# Side-chain changes in a minibinder against a DUF1579 protein

The target was a bacterial DUF1579 domain-containing protein. Its site combined strands bearing aliphatic and aromatic side chains with loops rich in charged residues.

Target sequence: MNEHRRVKPEVGSRDFDFEFGEWEVQHRTKRADGTWLEFSGTSVTRPTMDGMGNVEENRFHKPGGVTRGLALRTYDAKADLWAIWWVDGRDPHAALDPPVKGRFVEGVGTFYADNIVDGKTIRTRYIWSKITARTARWEQALSMDAGATWDTNWIMEFRRQ

Starting binder, 63 residues in three helices: MDEDEEFAAANELARRLERDPSNLSDEEAAVIVRALKNPSMSFPRKRQMYAALKLREARKRRQ

Predicted structure:
């Protein structure tokens, strides 16, 4: 067998292909008082950059009306990593967070970023899990102790439209 | 005040403080403290909020 002839495709470049298309999403977000707000929304993800990235448009259907958010994801084949940025449509000119970065391993995507606020490091974690042709789950958590403990504050349950 | 109204109030306050960092009332400080717990607020915004609270604390000590 000639190993030279078999150029492997970029290993992780298709990791988000499951998300392409249109979804109904059930959201849970943690309020300042520690209670949870539940609301529905929609999500549409489309590829860009010839498949090396994608854009997800979210609509959030909350009691006060519809709000919007946008995720941009890009794959770095050399590093075998994804980067993910978030834009909150309620504050469209806010400076963006640095991206979370990570990858999928056996169907579970895990992504991290560190940010310093008031001299303290806050670590953000995204997890994509429970992925099938018709469902997916995403969650966000923060750690104040370098990943020893986590406070989940946002959960999205996707069902394909 | 619902979550979206609170988010909007905090962001408007952040923009005002960029122009004029003086005079943060007790009520405005409470808005900021709640906003720092919002899972959707960006870290640059959170840093602006913390900076405003620290300036208020420093001013109160001089009084």
């Amino acid at each position: 067998m000639n190993e030279h002839r078999r150029v492997k495709p970029e290993v992780g470049s298709r990791d988000f292909d499951f998300e392409f298309g249109e979804w109904e999403v059930q959201h849970r977000t943690k309020r300042a008082d520690g209670t949870w707000l539940e609301f529905s929304g929609t999500s549409v993800t489309r590829p860009t950059m010839d498949g090396m990235g994608n854009v997800e448009e979210n609509r959030f259907h909350k009691p006060g009306g519809v709000t919007r958010g946008l995720a941009l994801r890009t794959y770095d084949a050399k590093a075998d990593l994804w980067a993910i940025w978030w834009v909150d449509g309620r504050d469209p000119h806010a400076a963006l967070d640095p991206p979370v970065k990570g990858r999928f391993v056996e169907g579970v995507g895990t992504f991290y970023a560190d940010n310093i606020v008031d001299g303290k490091t806050i670590r953000t974690r995204y997890i994509w899990s429970k992925i099938t042709a018709r469902t997916a789950r995403w969650e966000q958590a923060l750690s104040m102790d370098a990943g020893a403990t986590w406070d989940t504050n946002w959960i999205m349950e996707f069902r394909r439209q | 005040m619902d979550e979206d109204e609170e988010f909007a109030a905090a962001n408007e306050l952040a923009r005002r403080l960029e122009r004029d960092p003086s005079n943060l009332s007790d009520e405005e400080a409470a808005v900021i403290v709640r906003a720092l717990k919002n899972p959707s607020m960006s870290f640059p915004r959170k840093r602006q909020m913390y900076a405003a609270l620290k300036l208020r604390e420093a001013r109160k000590r001089r009084q």

All structures and binding changes described here were predicted by computation, and none was observed experimentally.

At the start, binder helix 1 lay against target K62, D88, R90 and D91. Helix 3 and the loop before it met the target around A95 to D97 and N115 to D118. Each variant was built on the best design so far, called the baseline, and compared with it.

## R47→P

With R47→P in place, the target was predicted to be engaged far worse than by the baseline. In helix 3, binder R47 had hydrogen-bonded to the backbone of target I116 and rested against V117. The variant could not be placed reliably on the target. Proline cannot supply that hydrogen bond and tends to disrupt helices, so either effect may have contributed.

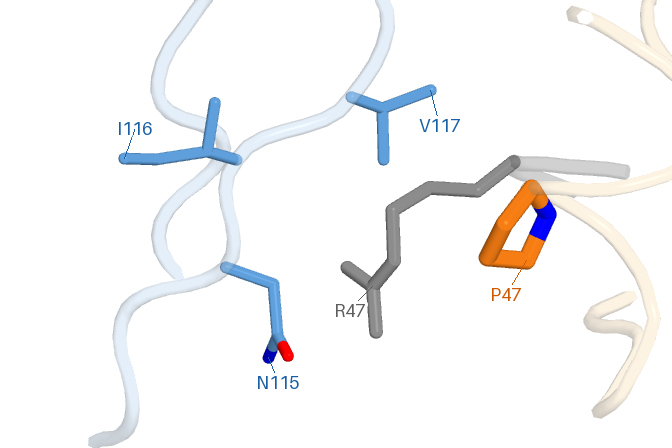
R47→P near target N115, I116 and V117, with the old side chain gray, the new one orange and target residues blue. In every panel, a dashed line is a polar contact in that particular model; the text follows the consensus of the predictions, so the two can differ.

## P39→E

Relative to the baseline, P39→E seemed to strongly disfavor the modelled complex. Binder P39, in the loop before helix 3, had sat against target N153, and with glutamate no dependable binding arrangement emerged. The rigid ring may have shaped the loop in a way that a flexible, charged side chain could not.

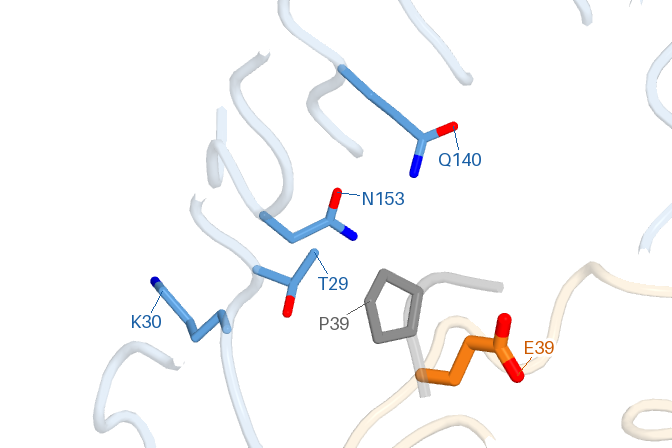
P39→E with target T29, K30, Q140 and N153.

## K46→D

When the binder took on K46→D, its predicted engagement was severely impaired. Binder K46 in helix 3 had only grazed target V117, so lost contact hardly explained why the variant had no clear placement. Aspartate is a poor helix former, and its charge may also have been unwelcome in a region containing target D97 and D118.

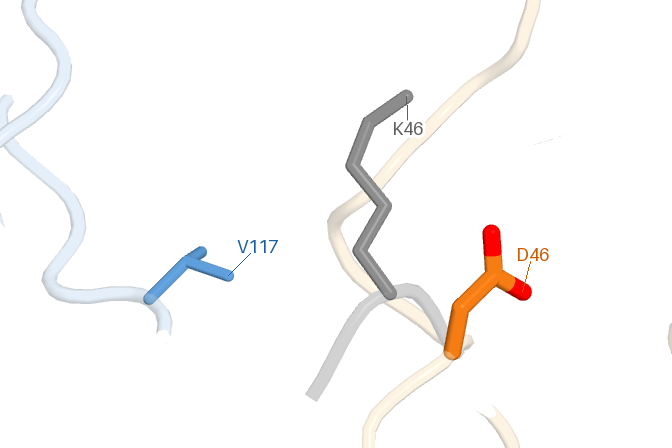
K46→D beside target V117.

## F7→L + F43→K + Y50→K

With F7→L + F43→K + Y50→K applied, computed binding was greatly reduced. Binder F7 in helix 1 had leaned on target D88, R90 and D91. In helix 3, F43 had nestled among target D97, N115, V117 and I122, while Y50 had covered target V117 and D118. No convincing complex remained. Losing aromatic packing was a plausible cause, but this variant could not apportion the blame.

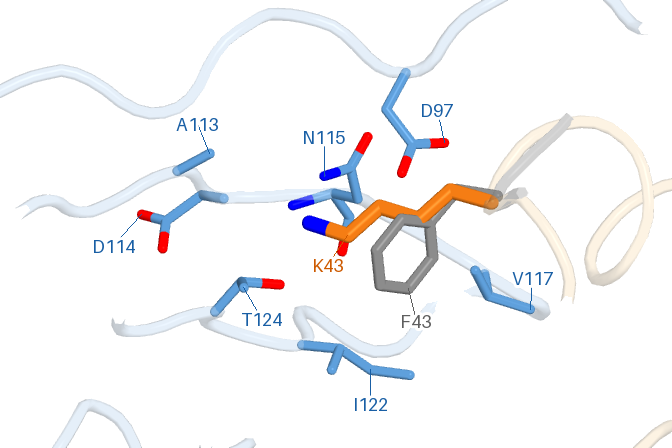
F43→K among target residues including D97, N115, V117 and I122.

## F7→E + S42→N + R45→K

F7→E + S42→N + R45→K rendered the binder far less potent than the baseline in the prediction, and its position on the target became uncertain. Besides the packing of binder F7, the baseline had a hydrogen bond from loop residue S42 to the target A95 backbone and a salt bridge from R45 in helix 3 to target D91. Glutamate may have been repelled by target D88 and D91, while the other changes may have upset polar contacts that depend on reach.

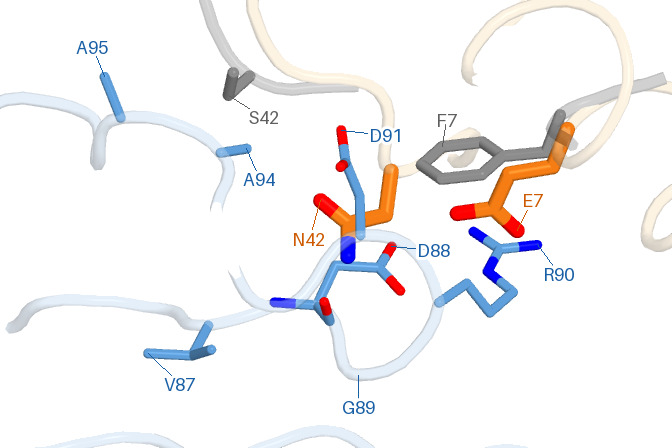
S42→N and F7→E with target D88, R90, D91 and A95.

## F43→K

Assessed alone, F43→K was predicted to underperform the baseline by a wide margin. Binder F43 had combined its ring packing with a backbone hydrogen bond to target D97, whereas the lysine variant found no reliable fit. A charge probably suited the nonpolar surface of target V117 and I122 poorly. This change was enough to produce a setback like that of the earlier combination containing it.

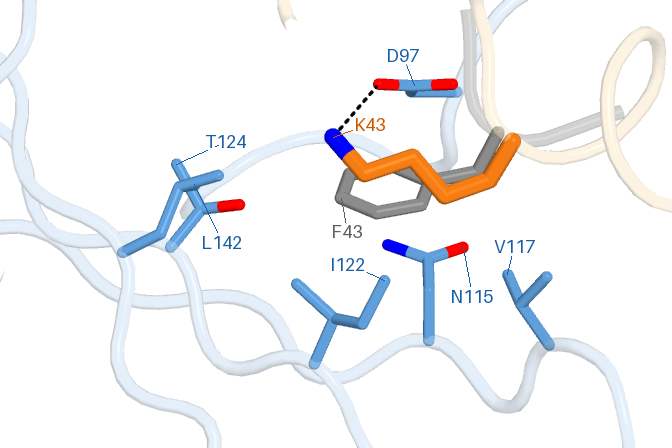
F43→K with target D97, N115, V117, I122, T124 and L142.

## K54→R

With K54→R in place, the target was predicted to be engaged far better, and the variant became the baseline. Both side chains formed a salt bridge from helix 3 to target D118. Elsewhere, binder R34 gained packing against target A32, binder P39 met target W154, and binder S40 hydrogen-bonded to target W86. Binder F7 and P44 lost contact with target D91 and L96, respectively.

Arginine's longer reach and broad guanidinium group may have held the same bridge while letting the binder settle more favorably.

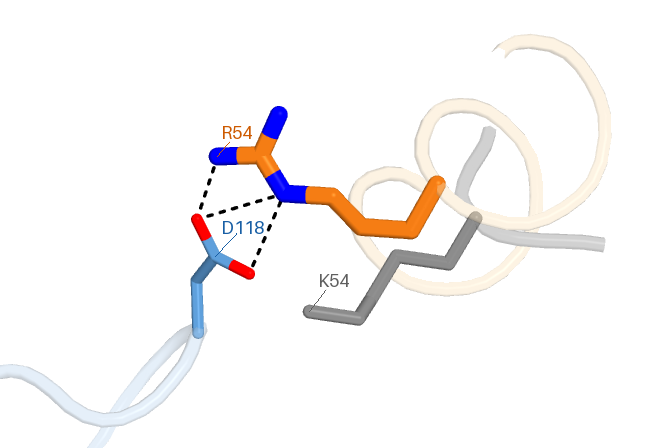
K54→R beside target D118.

## D20→R + N38→D + P44→S

Relative to the baseline, D20→R + N38→D + P44→S seemed to favor the modelled complex, and all three were carried forward. Binder P44, early in helix 3, had simply rested on target A95. S44 hydrogen-bonded to that residue's backbone and used its own backbone to bond with target D97, plausibly through the amide hydrogen that proline lacks.

In the binder loop, N38 had scarcely reached target R90, whereas D38 formed a salt bridge with it, though close to the like-charged target D88. Binder position 20 made no lasting contact in either form. Binder E3 traded its bridges to target K62 and R90 for one to R31, and binder F7 exchanged target D88 for D91. The new polar bonds were a likely source of the gain, but no change was isolated.

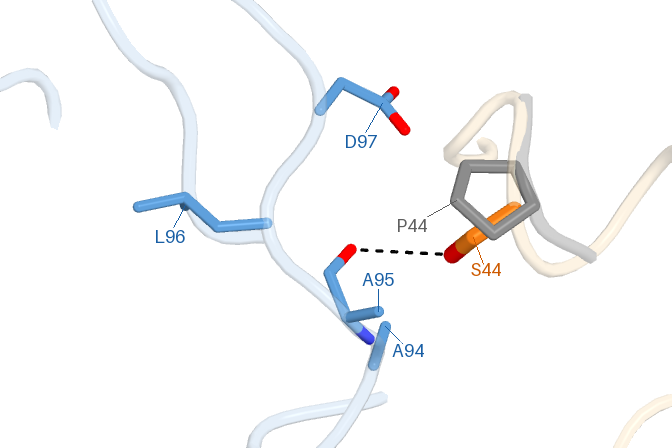
P44→S with target A94, A95, L96 and D97.

## Y50→V

When the binder took on Y50→V, its expected engagement was sharply impaired. Valine still touched target V117 and D118, as tyrosine had. Farther away, binder S40 lost its hydrogen bond to target W86, and binder D38 no longer sat close to target D88. The small, branched side chain probably covered less surface and supported helix 3 less well, despite keeping the same partners.

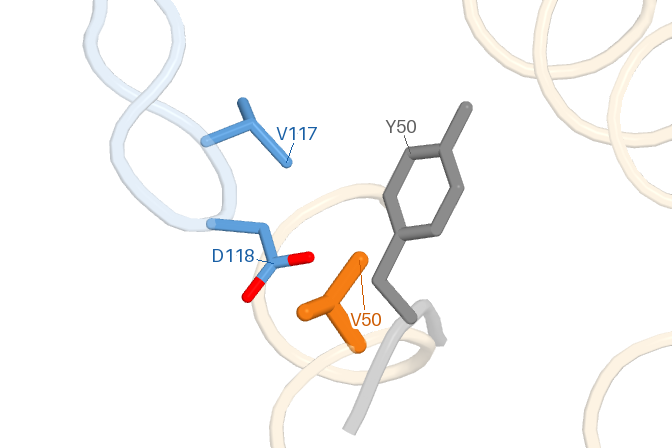
Y50→V with target V117 and D118.

## A10→G + N11→L + Y50→V

With A10→G + N11→L + Y50→V applied, predicted binding was much reduced, and the binder sat differently on the target. In helix 1, position 10 had no persistent contact before or after, and L11 lost the faint contact N11 had made with target D91. Binder V50 was no longer held against target V117 and D118. Y50→V had already been harmful alone, and glycine may additionally have loosened helix 1.

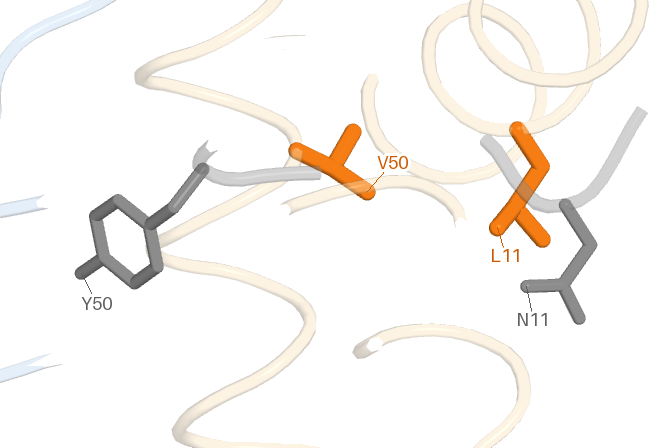
Y50→V and N11→L, with no target residue near enough to be drawn.

## R47→Y

R47→Y left the binder far less potent than the baseline by prediction, with no trustworthy placement. Tyrosine fits a helix better than proline, yet both replacements fared badly. This suggested that binder R47 itself mattered, probably through its hydrogen bond to the target I116 backbone and its fit along V117.

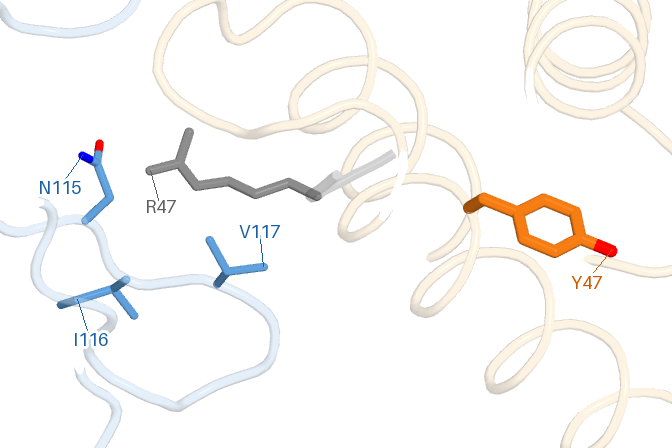
R47→Y with target N115, I116 and V117.

## K46→M

On assessment, K46→M was predicted to perform about like the baseline, and it was not kept. Methionine turned a glancing contact with target V117 into fuller packing, while binder S40 lost its packing against target W154. Positive charge therefore seemed dispensable at binder position 46, and the earlier harm more likely came from aspartate itself.

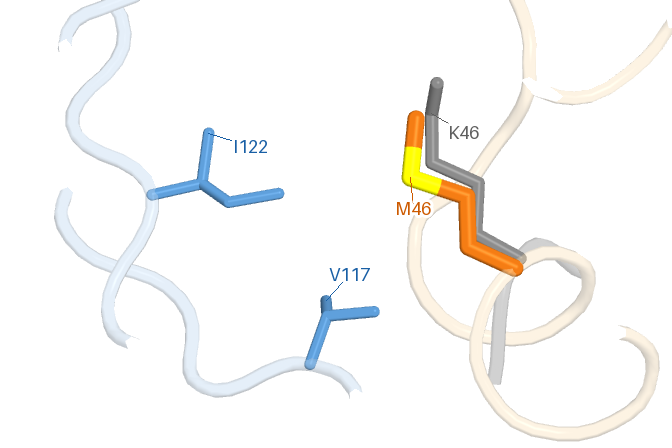
K46→M near target V117 and I122.

## F7→Y + Y50→R + R54→A

With F7→Y + Y50→R + R54→A in place, modelled engagement was far worse than the baseline's. Binder Y7 kept target R90 but lost D91, binder R50 still lay against target V117 and D118, and binder A54 gave up the bridge to D118.

Binder N11 and S40 gained hydrogen bonds to target R90, and binder K46 settled against target V117, but the contacts of binder R34 with target A32 and binder S40 with target W86 disappeared. The missing salt bridge was a reasonable suspect, although the other changes could have contributed.

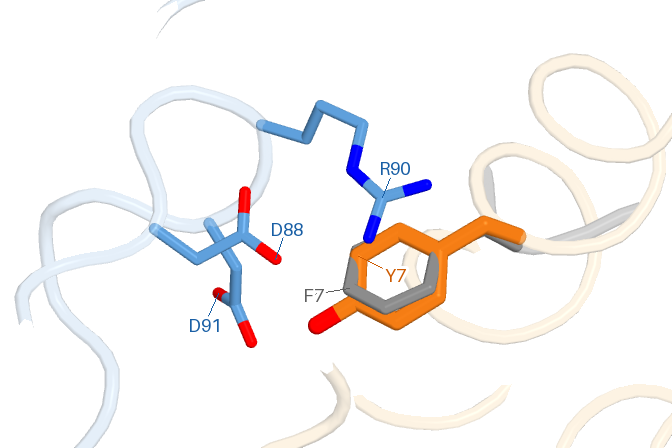
F7→Y with target D88, R90 and D91.

## R61→A

Relative to the baseline, R61→A seemed to leave predicted complex formation essentially unaffected, and it was not adopted. Neither side chain, near the end of helix 3, made sustained contact with the target, which probably explained the tolerance.

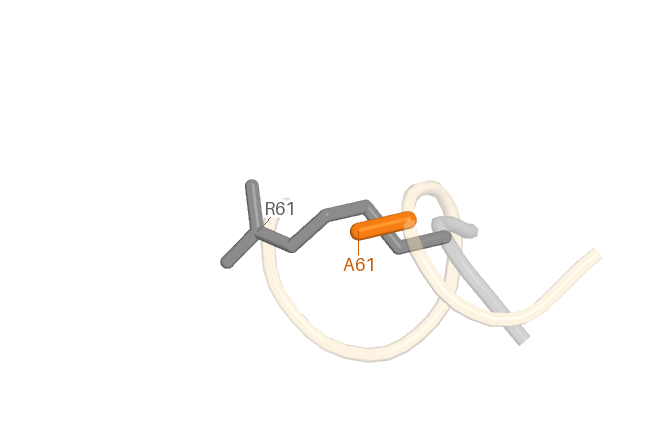
R61→A, with no target residue near enough to be drawn.

## F7→S + R15→E + R34→L

When the binder took on F7→S + R15→E + R34→L, its computed engagement was heavily impaired. Binder S7 hydrogen-bonded to target R90, replacing the ring's packing against R90 and D91. Also in helix 1, E15 put a negative charge near target D91, which R15 had lightly touched. In helix 2, L34 only brushed target A32, where R34 had packed.

Binder S40 rearranged its hydrogen bonds, and binder D2 gained one to the target G64 backbone. Reduced packing and charge repulsion may together have outweighed the new bonds.

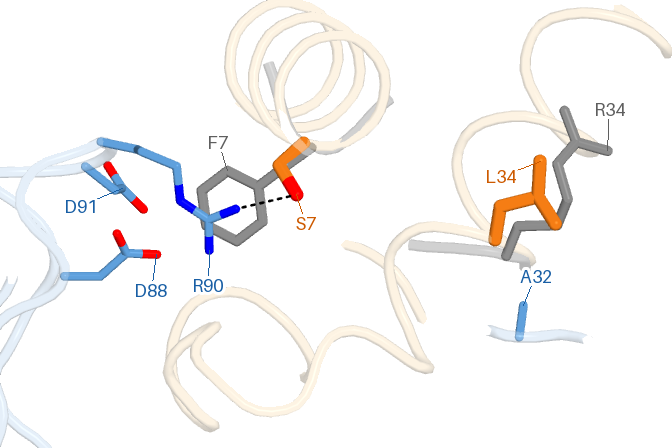
F7→S and R34→L with target A32, D88, R90 and D91.

## N11→L + A14→I + S40→G

With N11→L + A14→I + S40→G applied, predicted binding was enhanced, and the variant became the baseline. Binder L11 lay against target D91, which N11 had only skimmed, while position 14 in the same helix remained without stable target contact.

In the loop, binder S40 had hydrogen-bonded to target W86 and D88 and rested on W154. G40 made only slight contact with these and target R90, and binder D38 was no longer close to the like-charged target D88. Glycine may have relaxed the loop while leucine added packing, but their contributions could not be separated from each other or from that of isoleucine.

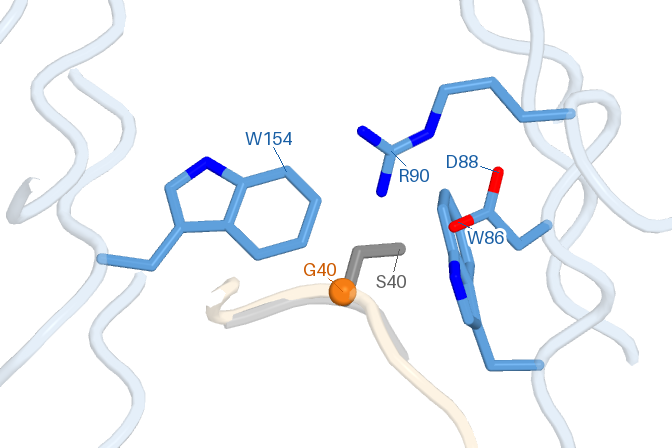
S40→G with target W86, D88, R90 and W154.

## N11→L + A14→I + D20→R + N38→D + S40→G + P44→S + K54→R

The best design overall combined these seven changes and was predicted to bind far better than the start, with a confidently modelled interface.

Final sequence: MDEDEEFAAALELIRRLERRPSNLSDEEAAVIVRALKDPGMSFSRKRQMYAALRLREARKRRQ

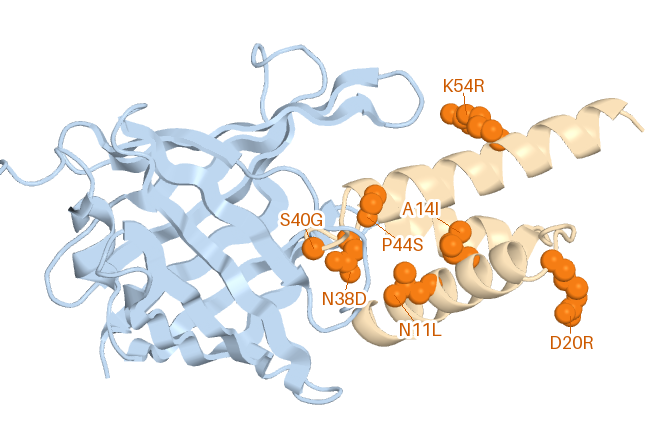
The final complex, with the target pale blue, the binder pale orange and side chains that differ from the start as orange spheres.

## What this target wants from a binder

The predictions favored an interface carried by binder helix 3: an aromatic F43 against target V117 and I122, R47 reaching the target I116 backbone, a large Y50 ring over target V117 and D118, and arginine rather than lysine at position 54 for the bridge to target D118. They also favored proline at binder position 39. Support for keeping binder F7 and R45, and for introducing L11, D38, G40 and S44, came only from combined changes.

The predictions argued against proline or tyrosine at binder position 47, lysine at 43, valine at 50, and acidic side chains at 39 or 46. Methionine at 46 and alanine at 61 were tolerated but brought no predicted gain.